A nanobody against an ABM domain-containing protein from Streptosporangiaceae

Here is our target, an ABM domain-containing protein: MLAVIRYSVPEAQTDQYTTQAREILDLFASQDGFVRGQVSRSVDEPNLWALVSEWEGAGFYRRALSSARMVMYPLMTLMINEPSGYEQVYAKG

And here is the starting nanobody: QVQLQESGGGLVQPGGSLRLSCAASGFTFSSYDMSWVRQAPEKGLEWVSTIDSERGKTYYKDSVKGRFTVSRDNAKNTLYLQMNSLKPEDAAQYYCARIKMDLDVGLKVSIDLRGQGTQVTVSS

Predicted structure:
């Protein structure tokens, strides 16, 4: 299961964003069912960022989000309001 | 109608205090986490504080911790922000925000309703 949370980050807030996005990912990494994750920036749109994480199932991601509420509040004003969770239909590698 | 209406802004000297209020209507106020966010001129929207719906636990941006107090009165459908020791950097339009939490796959914490705001000005 793949989670992608996209953020619109003004250049002046890049350091704040990367610091706080790392805290979120570190908390995710401590949760059951976490597989891997990354903080990523769009190669084409410099203000577009993604917090990417992979989970053994949607229930693990949902519980991790509940545990991460406090550390996610600082970035919610930058979050793009859209679905974040994707079930895996096919994988290679 | 689902609405949030902020009030209590004004002009204050550095070190002064203001109390902001946010009247909620048209939804079950007690069921939602509520936040204060702010926007200064030429700046992005910035998170200030959140109070959760379940236990009333409060969360603050580091720069306002110890100076600002968020509270809620569910009987009056009202959110408050007590702001003490105000600094010039606190000057902004302050917005009350309802937080969406969805437990389905795709869940995220996001703002789904925001008022028109109330202006806080801190003059030197």
């Amino acid at each position: 299961m793949l989670a992608v949370i996209r953020y619109s980050v003004p250049e002046a807030q890049t350091d704040q964003y990367t610091t706080q996005a790392r805290e979120i990912l570190d908390l995710f990494a401590s949760q059951d069912g976490f597989v891997r994750g990354q903080v990523s920036r769009s190669v084409d749109e410099p203000n577009l960022w993604a917090l990417v994480s992979e989970w053994e199932g949607a229930g693990f991601y949902r519980r991790a989000l509940s545990s991460a509420r406090m550390v996610m509040y600082p970035l919610m004003t930058l979050m793009i309001n859209e679905p974040s969770g994707y079930e895996q239909v096919y994988a290679k590698g | 109608q689902v609405q949030l209406q902020e009030s209590g802004g004004g002009l204050v000297q550095p070190g002064g205090s203001l109390r902001l209020s946010c009247a909620a209507s048209g939804f079950t106020f007690s069921s939602y986490d509520m936040s204060w966010v702010r926007q200064a001129p030429e700046k992005g929207l910035e998170w200030v504080s959140t109070i959760d719906s379940e236990r009333g636990k409060t969360y603050y941006k580091d720069s306002v911790k110890g100076r600002f107090t968020v509270s809620r009165d569910n009987a009056k459908n009202t959110l408050y922000l007590q702001m003490n020791s105000l600094k010039p950097e606190d000057a902004a339009q302050y917005y009350c925000a309802r937080i969406k939490m969805d437990l389905d796959v795709g869940l995220k914490v996001s703002i789904d309703l925001r008022g028109q705001g109330t202006q806080v000005t801190v003059s030197s």

The site centres on a helical stretch of the target bearing Arg69, Tyr73, Met76 and Thr77, which meets the nanobody's framework and CDRs. CDR3 also reaches the target loop from Met79 to Ser84. Numbering runs sequentially along each chain, not by an antibody scheme, and all mutations are in the nanobody. Every structure and binding effect here is computed, not measured.

1. We begin with S35D in CDR1, where Ser35 only grazes target Met76. Introducing it is predicted to leave binding intact. Aspartate makes the same marginal contact, and although neighbouring contacts rearrange, the starting design remains our incumbent, the best so far.

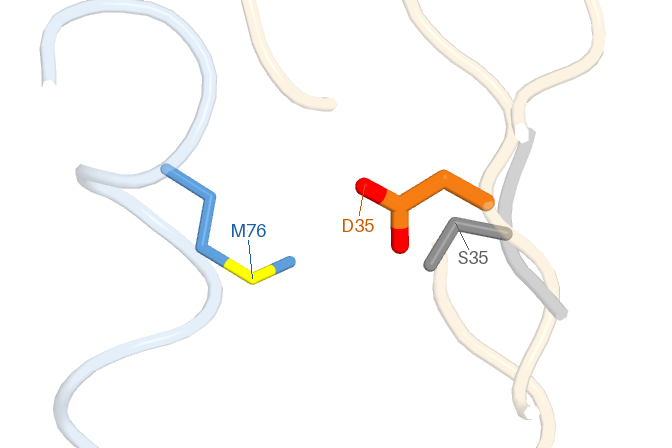
S35D beside target Met76, with the old side chain gray, the new one orange and target residues blue. Each close-up shows one of several predicted models, with close polar atoms joined by dashes; the discussion ignores those that don't recur across predictions.

2. L103Y changes a CDR3 leucine that has a backbone hydrogen bond with target Arg62. Modelled engagement persists about unchanged. Tyrosine keeps that bond, which presumably depends little on the side chain.

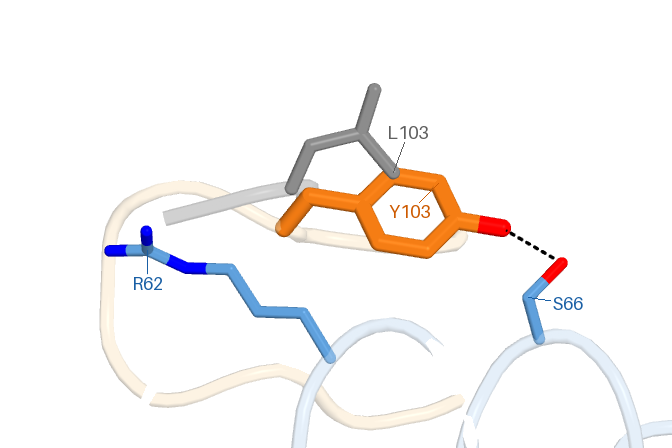
L103Y with target Arg62 and Ser66.

3. V105W enlarges a CDR3 valine that brushes target Arg62 and Gly85. The predicted consequence is preserved binding. Trp105 gains a backbone hydrogen bond with target Ser84, apparently too little to displace the incumbent.

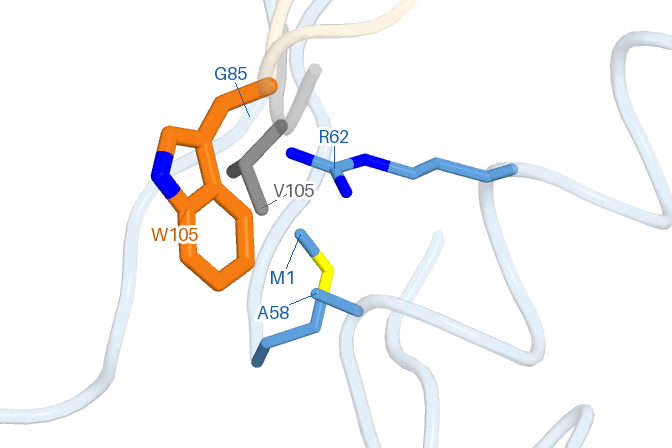
V105W with target Ala58, Arg62 and Gly85.

4. V109G removes a CDR3 side chain that rests on target Tyr73 and Met76. Benchmarked against the incumbent, this candidate ranks higher for predicted binding and takes its place. Glycine makes little contact, but the pose shifts: binder Val105 meets target Tyr61, and binder Ser110 meets target Met79. Target Arg69 loses binder Asp33 and Met101 as partners, and binder Gly106 loses its bond to target Ser84. Perhaps a freer loop settles well enough to repay those losses.

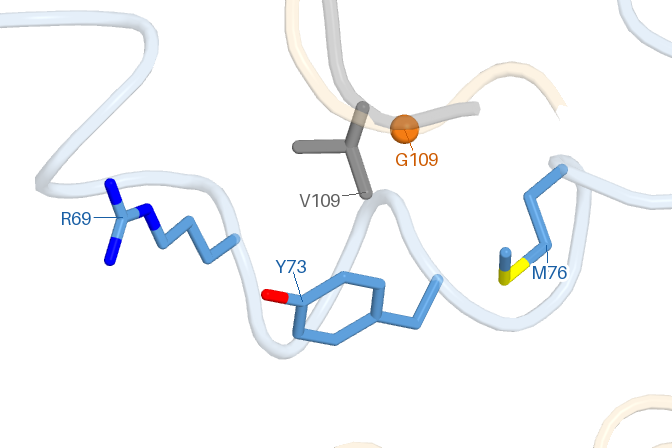
V109G with target Arg69, Tyr73 and Met76.

5. K108P replaces a CDR3 lysine that now lies close to target Arg69, positive beside positive. The modelled complex seems more tightly bound, and we carry the mutation forward. Proline packs against target Ile5 and Met79, and binder Asp33 regains its salt bridge to target Arg69, though the contact with target Tyr61 goes. Charge relief, nonpolar packing and a stiffer loop may all contribute.

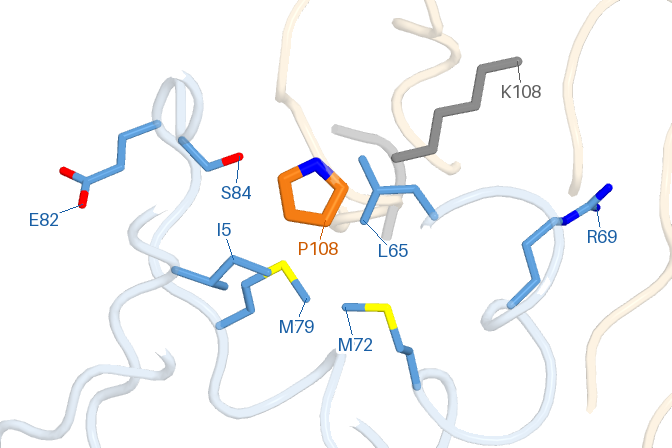
K108P with target Ile5, Arg69 and Met79.

6. T50I alters a CDR2 threonine lying against target Tyr73. Predicted binding trails that of the incumbent. Isoleucine also reaches target Met70, but framework Trp47 loses target Tyr73 and Met76, and framework Val37 loses target Thr77. The added bulk may lift the framework off the helix.

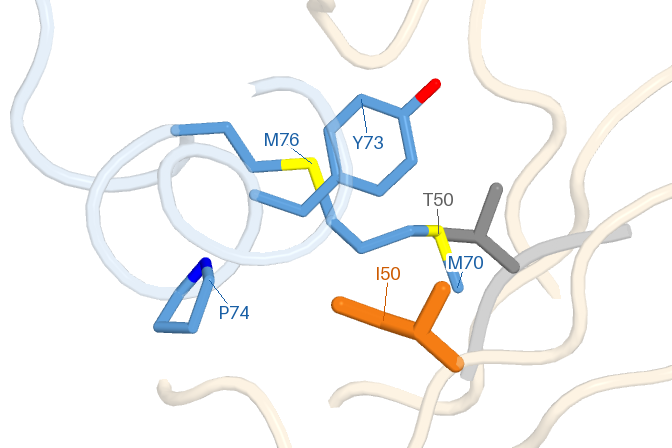
T50I with target Met70, Tyr73 and Met76.

7. D33M exchanges the CDR1 aspartate that pairs with target Arg69. Introducing it is expected to lower binding. Methionine still touches the arginine, but this flexible, neutral chain seems a poor substitute for a salt bridge.

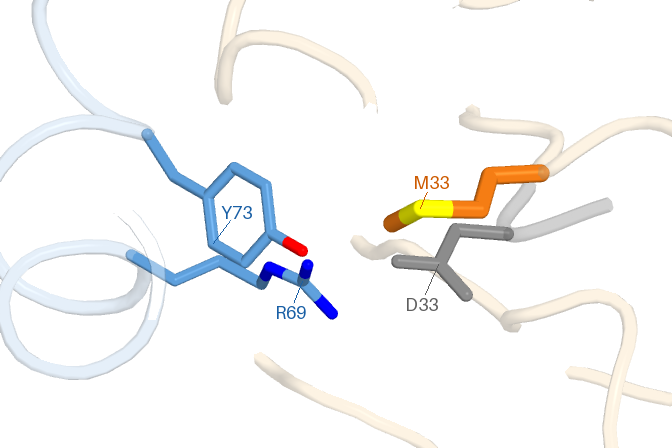
D33M with target Arg69 and Tyr73.

8. G106H adds a side chain in CDR3, where the incumbent's Gly106 bonds backbone to backbone with target Ser84. Computed engagement wanes. Histidine keeps that pairing and touches target Pro83, but binder Ser110 leaves target Met79, suggesting that the loop distorts to make room.

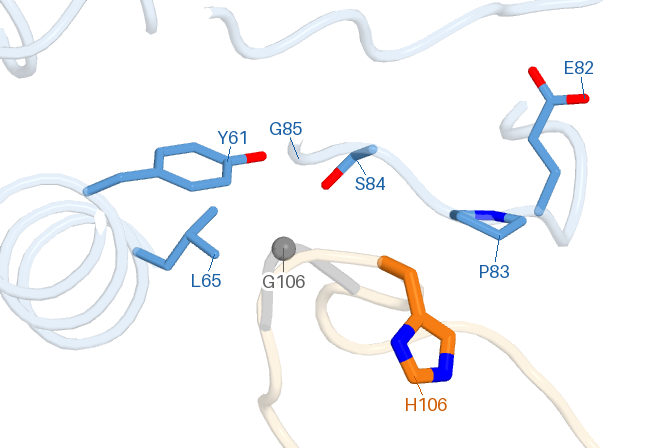
G106H with target Pro83 and Ser84.

9. S35R returns to the CDR1 serine at the edge of target Met76. The predicted consequence is greatly weakened binding. No reliable placement of the nanobody emerges, so we have no contacts to read. Since aspartate was tolerated earlier, arginine's length or positive charge is the likely trouble.

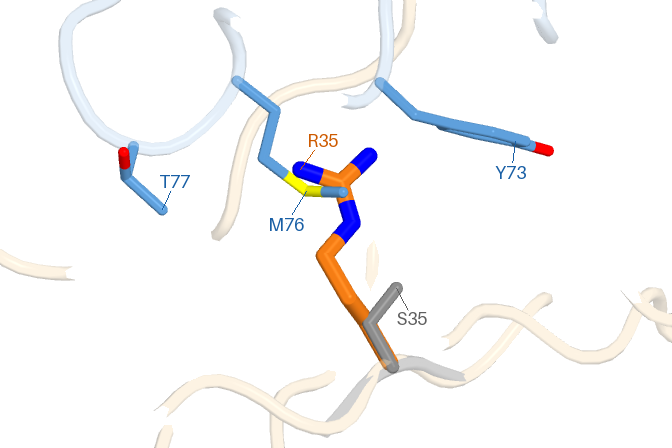
S35R laid onto the earlier design's pose, with target Tyr73, Met76 and Thr77.

10. D33F puts an aromatic ring in place of the CDR1 aspartate bridging to target Arg69. This candidate ranks about equally for predicted binding, so the incumbent stays. Phenylalanine lies against the arginine, and a ring's attraction to a cation may compensate for the salt bridge where methionine cannot.

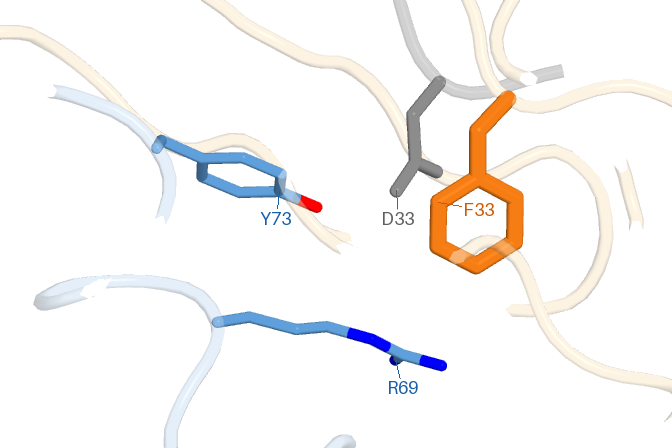
D33F with target Arg69 and Tyr73.

11. G106R revisits the CDR3 glycine paired with the backbone of target Ser84. The modelled complex seems more loosely bound. Arginine hardly reaches that serine, and binder Val105 takes over the hydrogen bonding. As with histidine, a large side chain here appears to rearrange the loop.

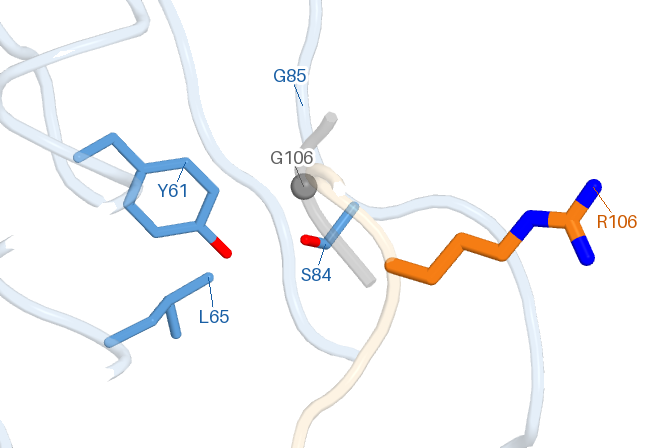
G106R with target Tyr61, Leu65 and Ser84.

12. T50K brings a long, charged chain to the CDR2 position against target Tyr73. Predicted binding falls far behind the incumbent's. The complex has no dependable pose, plausibly because lysine is hard to accommodate in a snug, largely nonpolar spot.

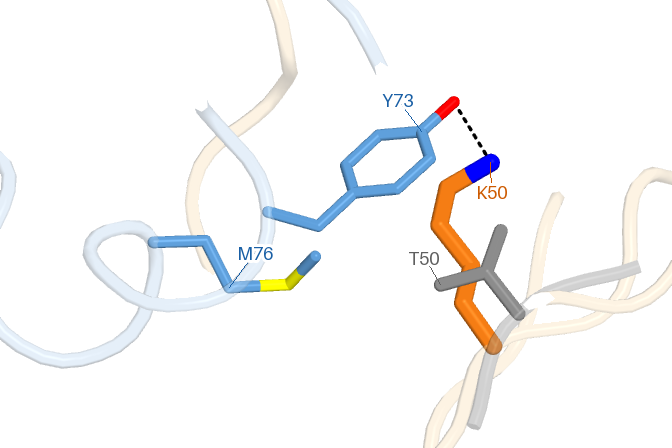
T50K with target Tyr73 and Met76.

13. T50M swaps that same threonine on target Tyr73 for a long, neutral chain. Introducing it is predicted to lower binding sharply. Methionine still meets the tyrosine, while binder Ser110 loses target Met79. Crowding is possible, but these contacts do not explain so large a drop.

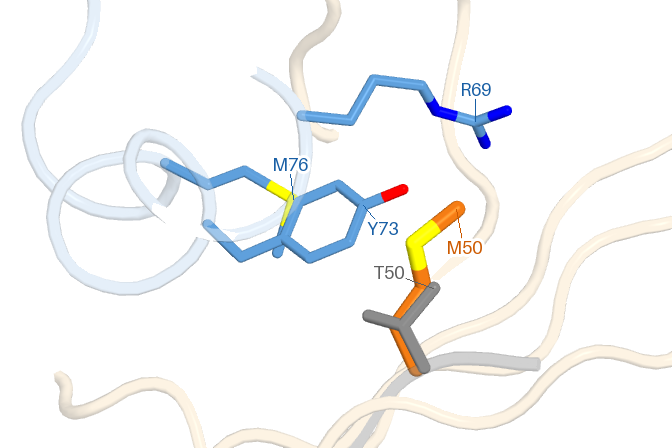
T50M with target Arg69, Tyr73 and Met76.

14. I99V trims a CDR3 isoleucine that sits on target Met76. Modelled engagement holds steady, and we keep the incumbent. Valine retains the contact, so the extra carbon looks dispensable, and binder Asp33 adds a hydrogen bond to target Tyr73.

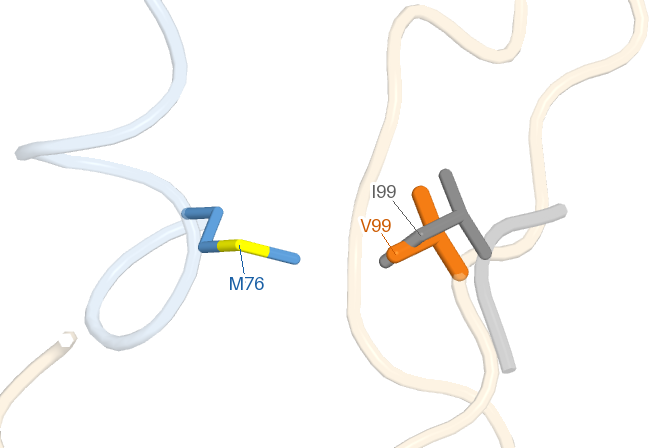
I99V with target Met76.

15. G109Y places a large ring where CDR3 glycine skims target Met76 and Met79. The computed consequence is weakened binding. Tyrosine bonds to the backbone of target Leu65 and packs against target Arg69, Met72 and Tyr73, yet binder Ser110 loses target Met79. That contact is also absent with valine at 109, so bulk here may keep the loop from settling.

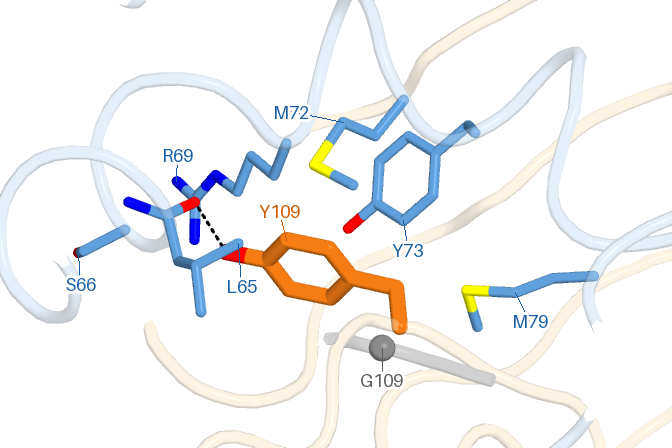
G109Y with target Leu65, Arg69, Met72 and Tyr73.

16. I111N makes a polar residue of the CDR3 isoleucine covering target Met76 and Thr77. Against the incumbent, it ranks lower for predicted binding. Asparagine holds the methionine but loses the threonine, suggesting that this patch prefers hydrophobic cover.

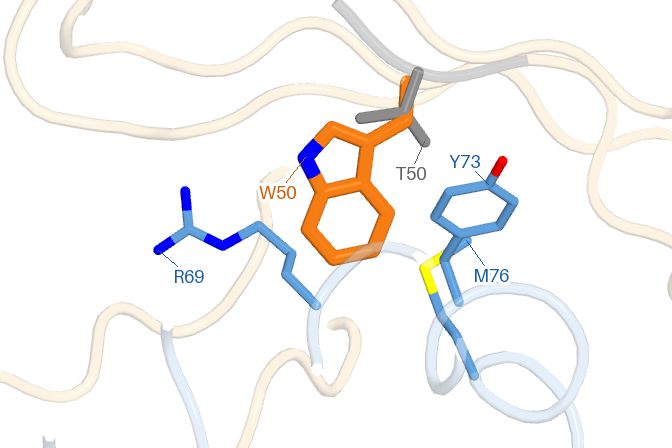
I111N with target Met76 and Thr77.

17. D104H replaces a CDR3 aspartate that has a backbone hydrogen bond with target Arg62.

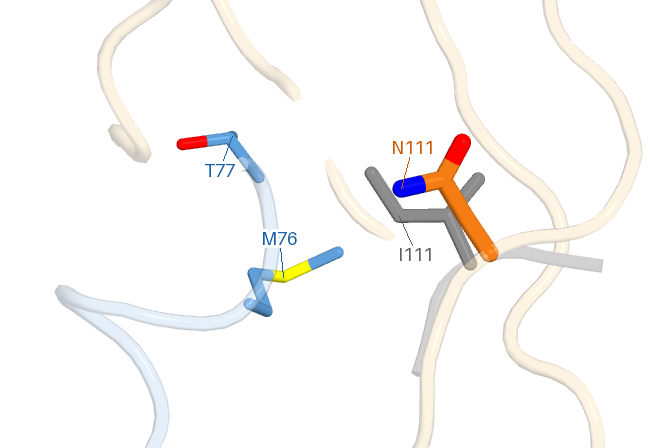
I111N with target Met76 and Thr77.

A correction to the order is needed here: I111N is candidate 17 and D104H is candidate 18. Candidate 16 is T50W, which sets tryptophan in place of the CDR2 threonine against target Tyr73, and the first of the two close-ups labelled I111N belongs to it. Its predicted binding ranks far below the incumbent's. No trustworthy pose emerges, which again suggests limited room.

18. With D104H, then, at the CDR3 aspartate bonded to target Arg62, predicted binding resembles that of the incumbent, which stays. Histidine only brushes the arginine, so that bond seems to matter little in this pose.

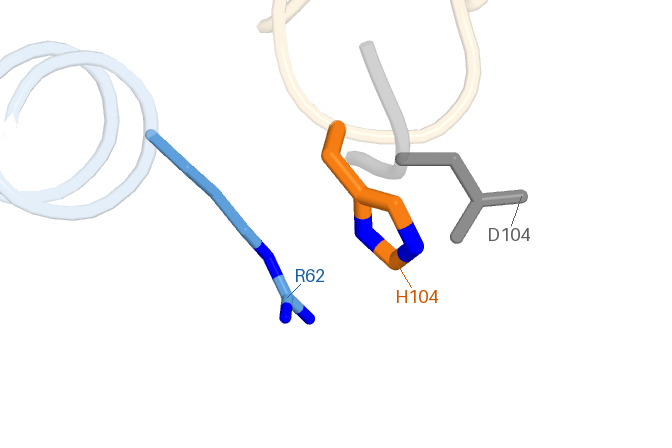
D104H with target Arg62.

19. S110G strips the side chain from a CDR3 serine that touches target Met79 and hydrogen-bonds to target Asn81. Introducing it is predicted to raise binding greatly, and it becomes the incumbent. Glycine has a backbone hydrogen bond with target Asn81, binder Leu103 gains target Asn81 and Glu82, and binder Asp104 gains target Pro83. Probably the two loops can now lie closer together.

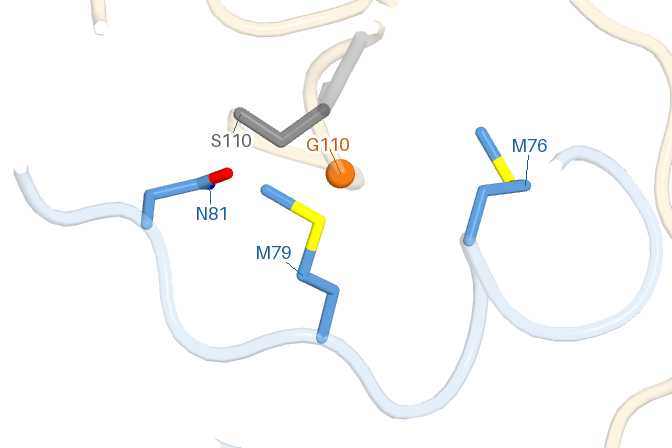
S110G with target Met76, Met79 and Asn81.

The best design overall is V109G+K108P+S110G, with predicted binding far above the start: QVQLQESGGGLVQPGGSLRLSCAASGFTFSSYDMSWVRQAPEKGLEWVSTIDSERGKTYYKDSVKGRFTVSRDNAKNTLYLQMNSLKPEDAAQYYCARIKMDLDVGLPGGIDLRGQGTQVTVSS

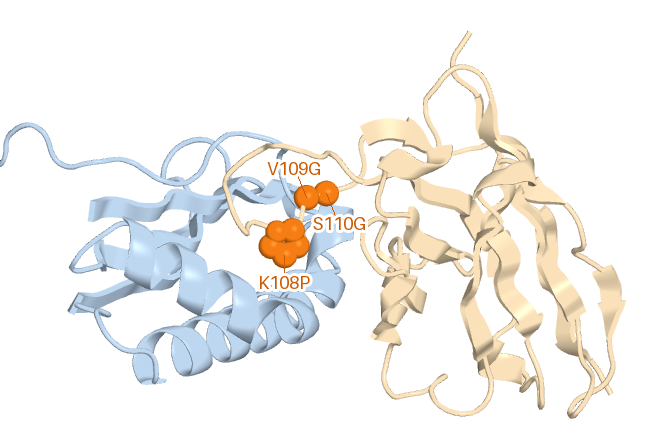
The final complex, with the target pale blue, the nanobody pale orange and the changed side chains as orange spheres.

So what does this target want? The predictions favor hydrophobic and aromatic cover for its helical face around Tyr73, Met76 and Thr77, supplied by binder Val37, Leu45, Trp47, Tyr59, Ile99 and Ile111. They favor a compact threonine at binder position 50, and aspartate or phenylalanine at 33 facing target Arg69. In CDR3 they favor proline at 108 and glycine at 106, 109 and 110, with binder Leu107 on target Ile5, Leu65 and Met79, and hydrogen bonds to the target loop from Asn81 to Gly85. On the binder, they advise against larger residues at 50, bulk at 106 or 109, arginine at 35, methionine at 33, lysine at 108 and asparagine at 111.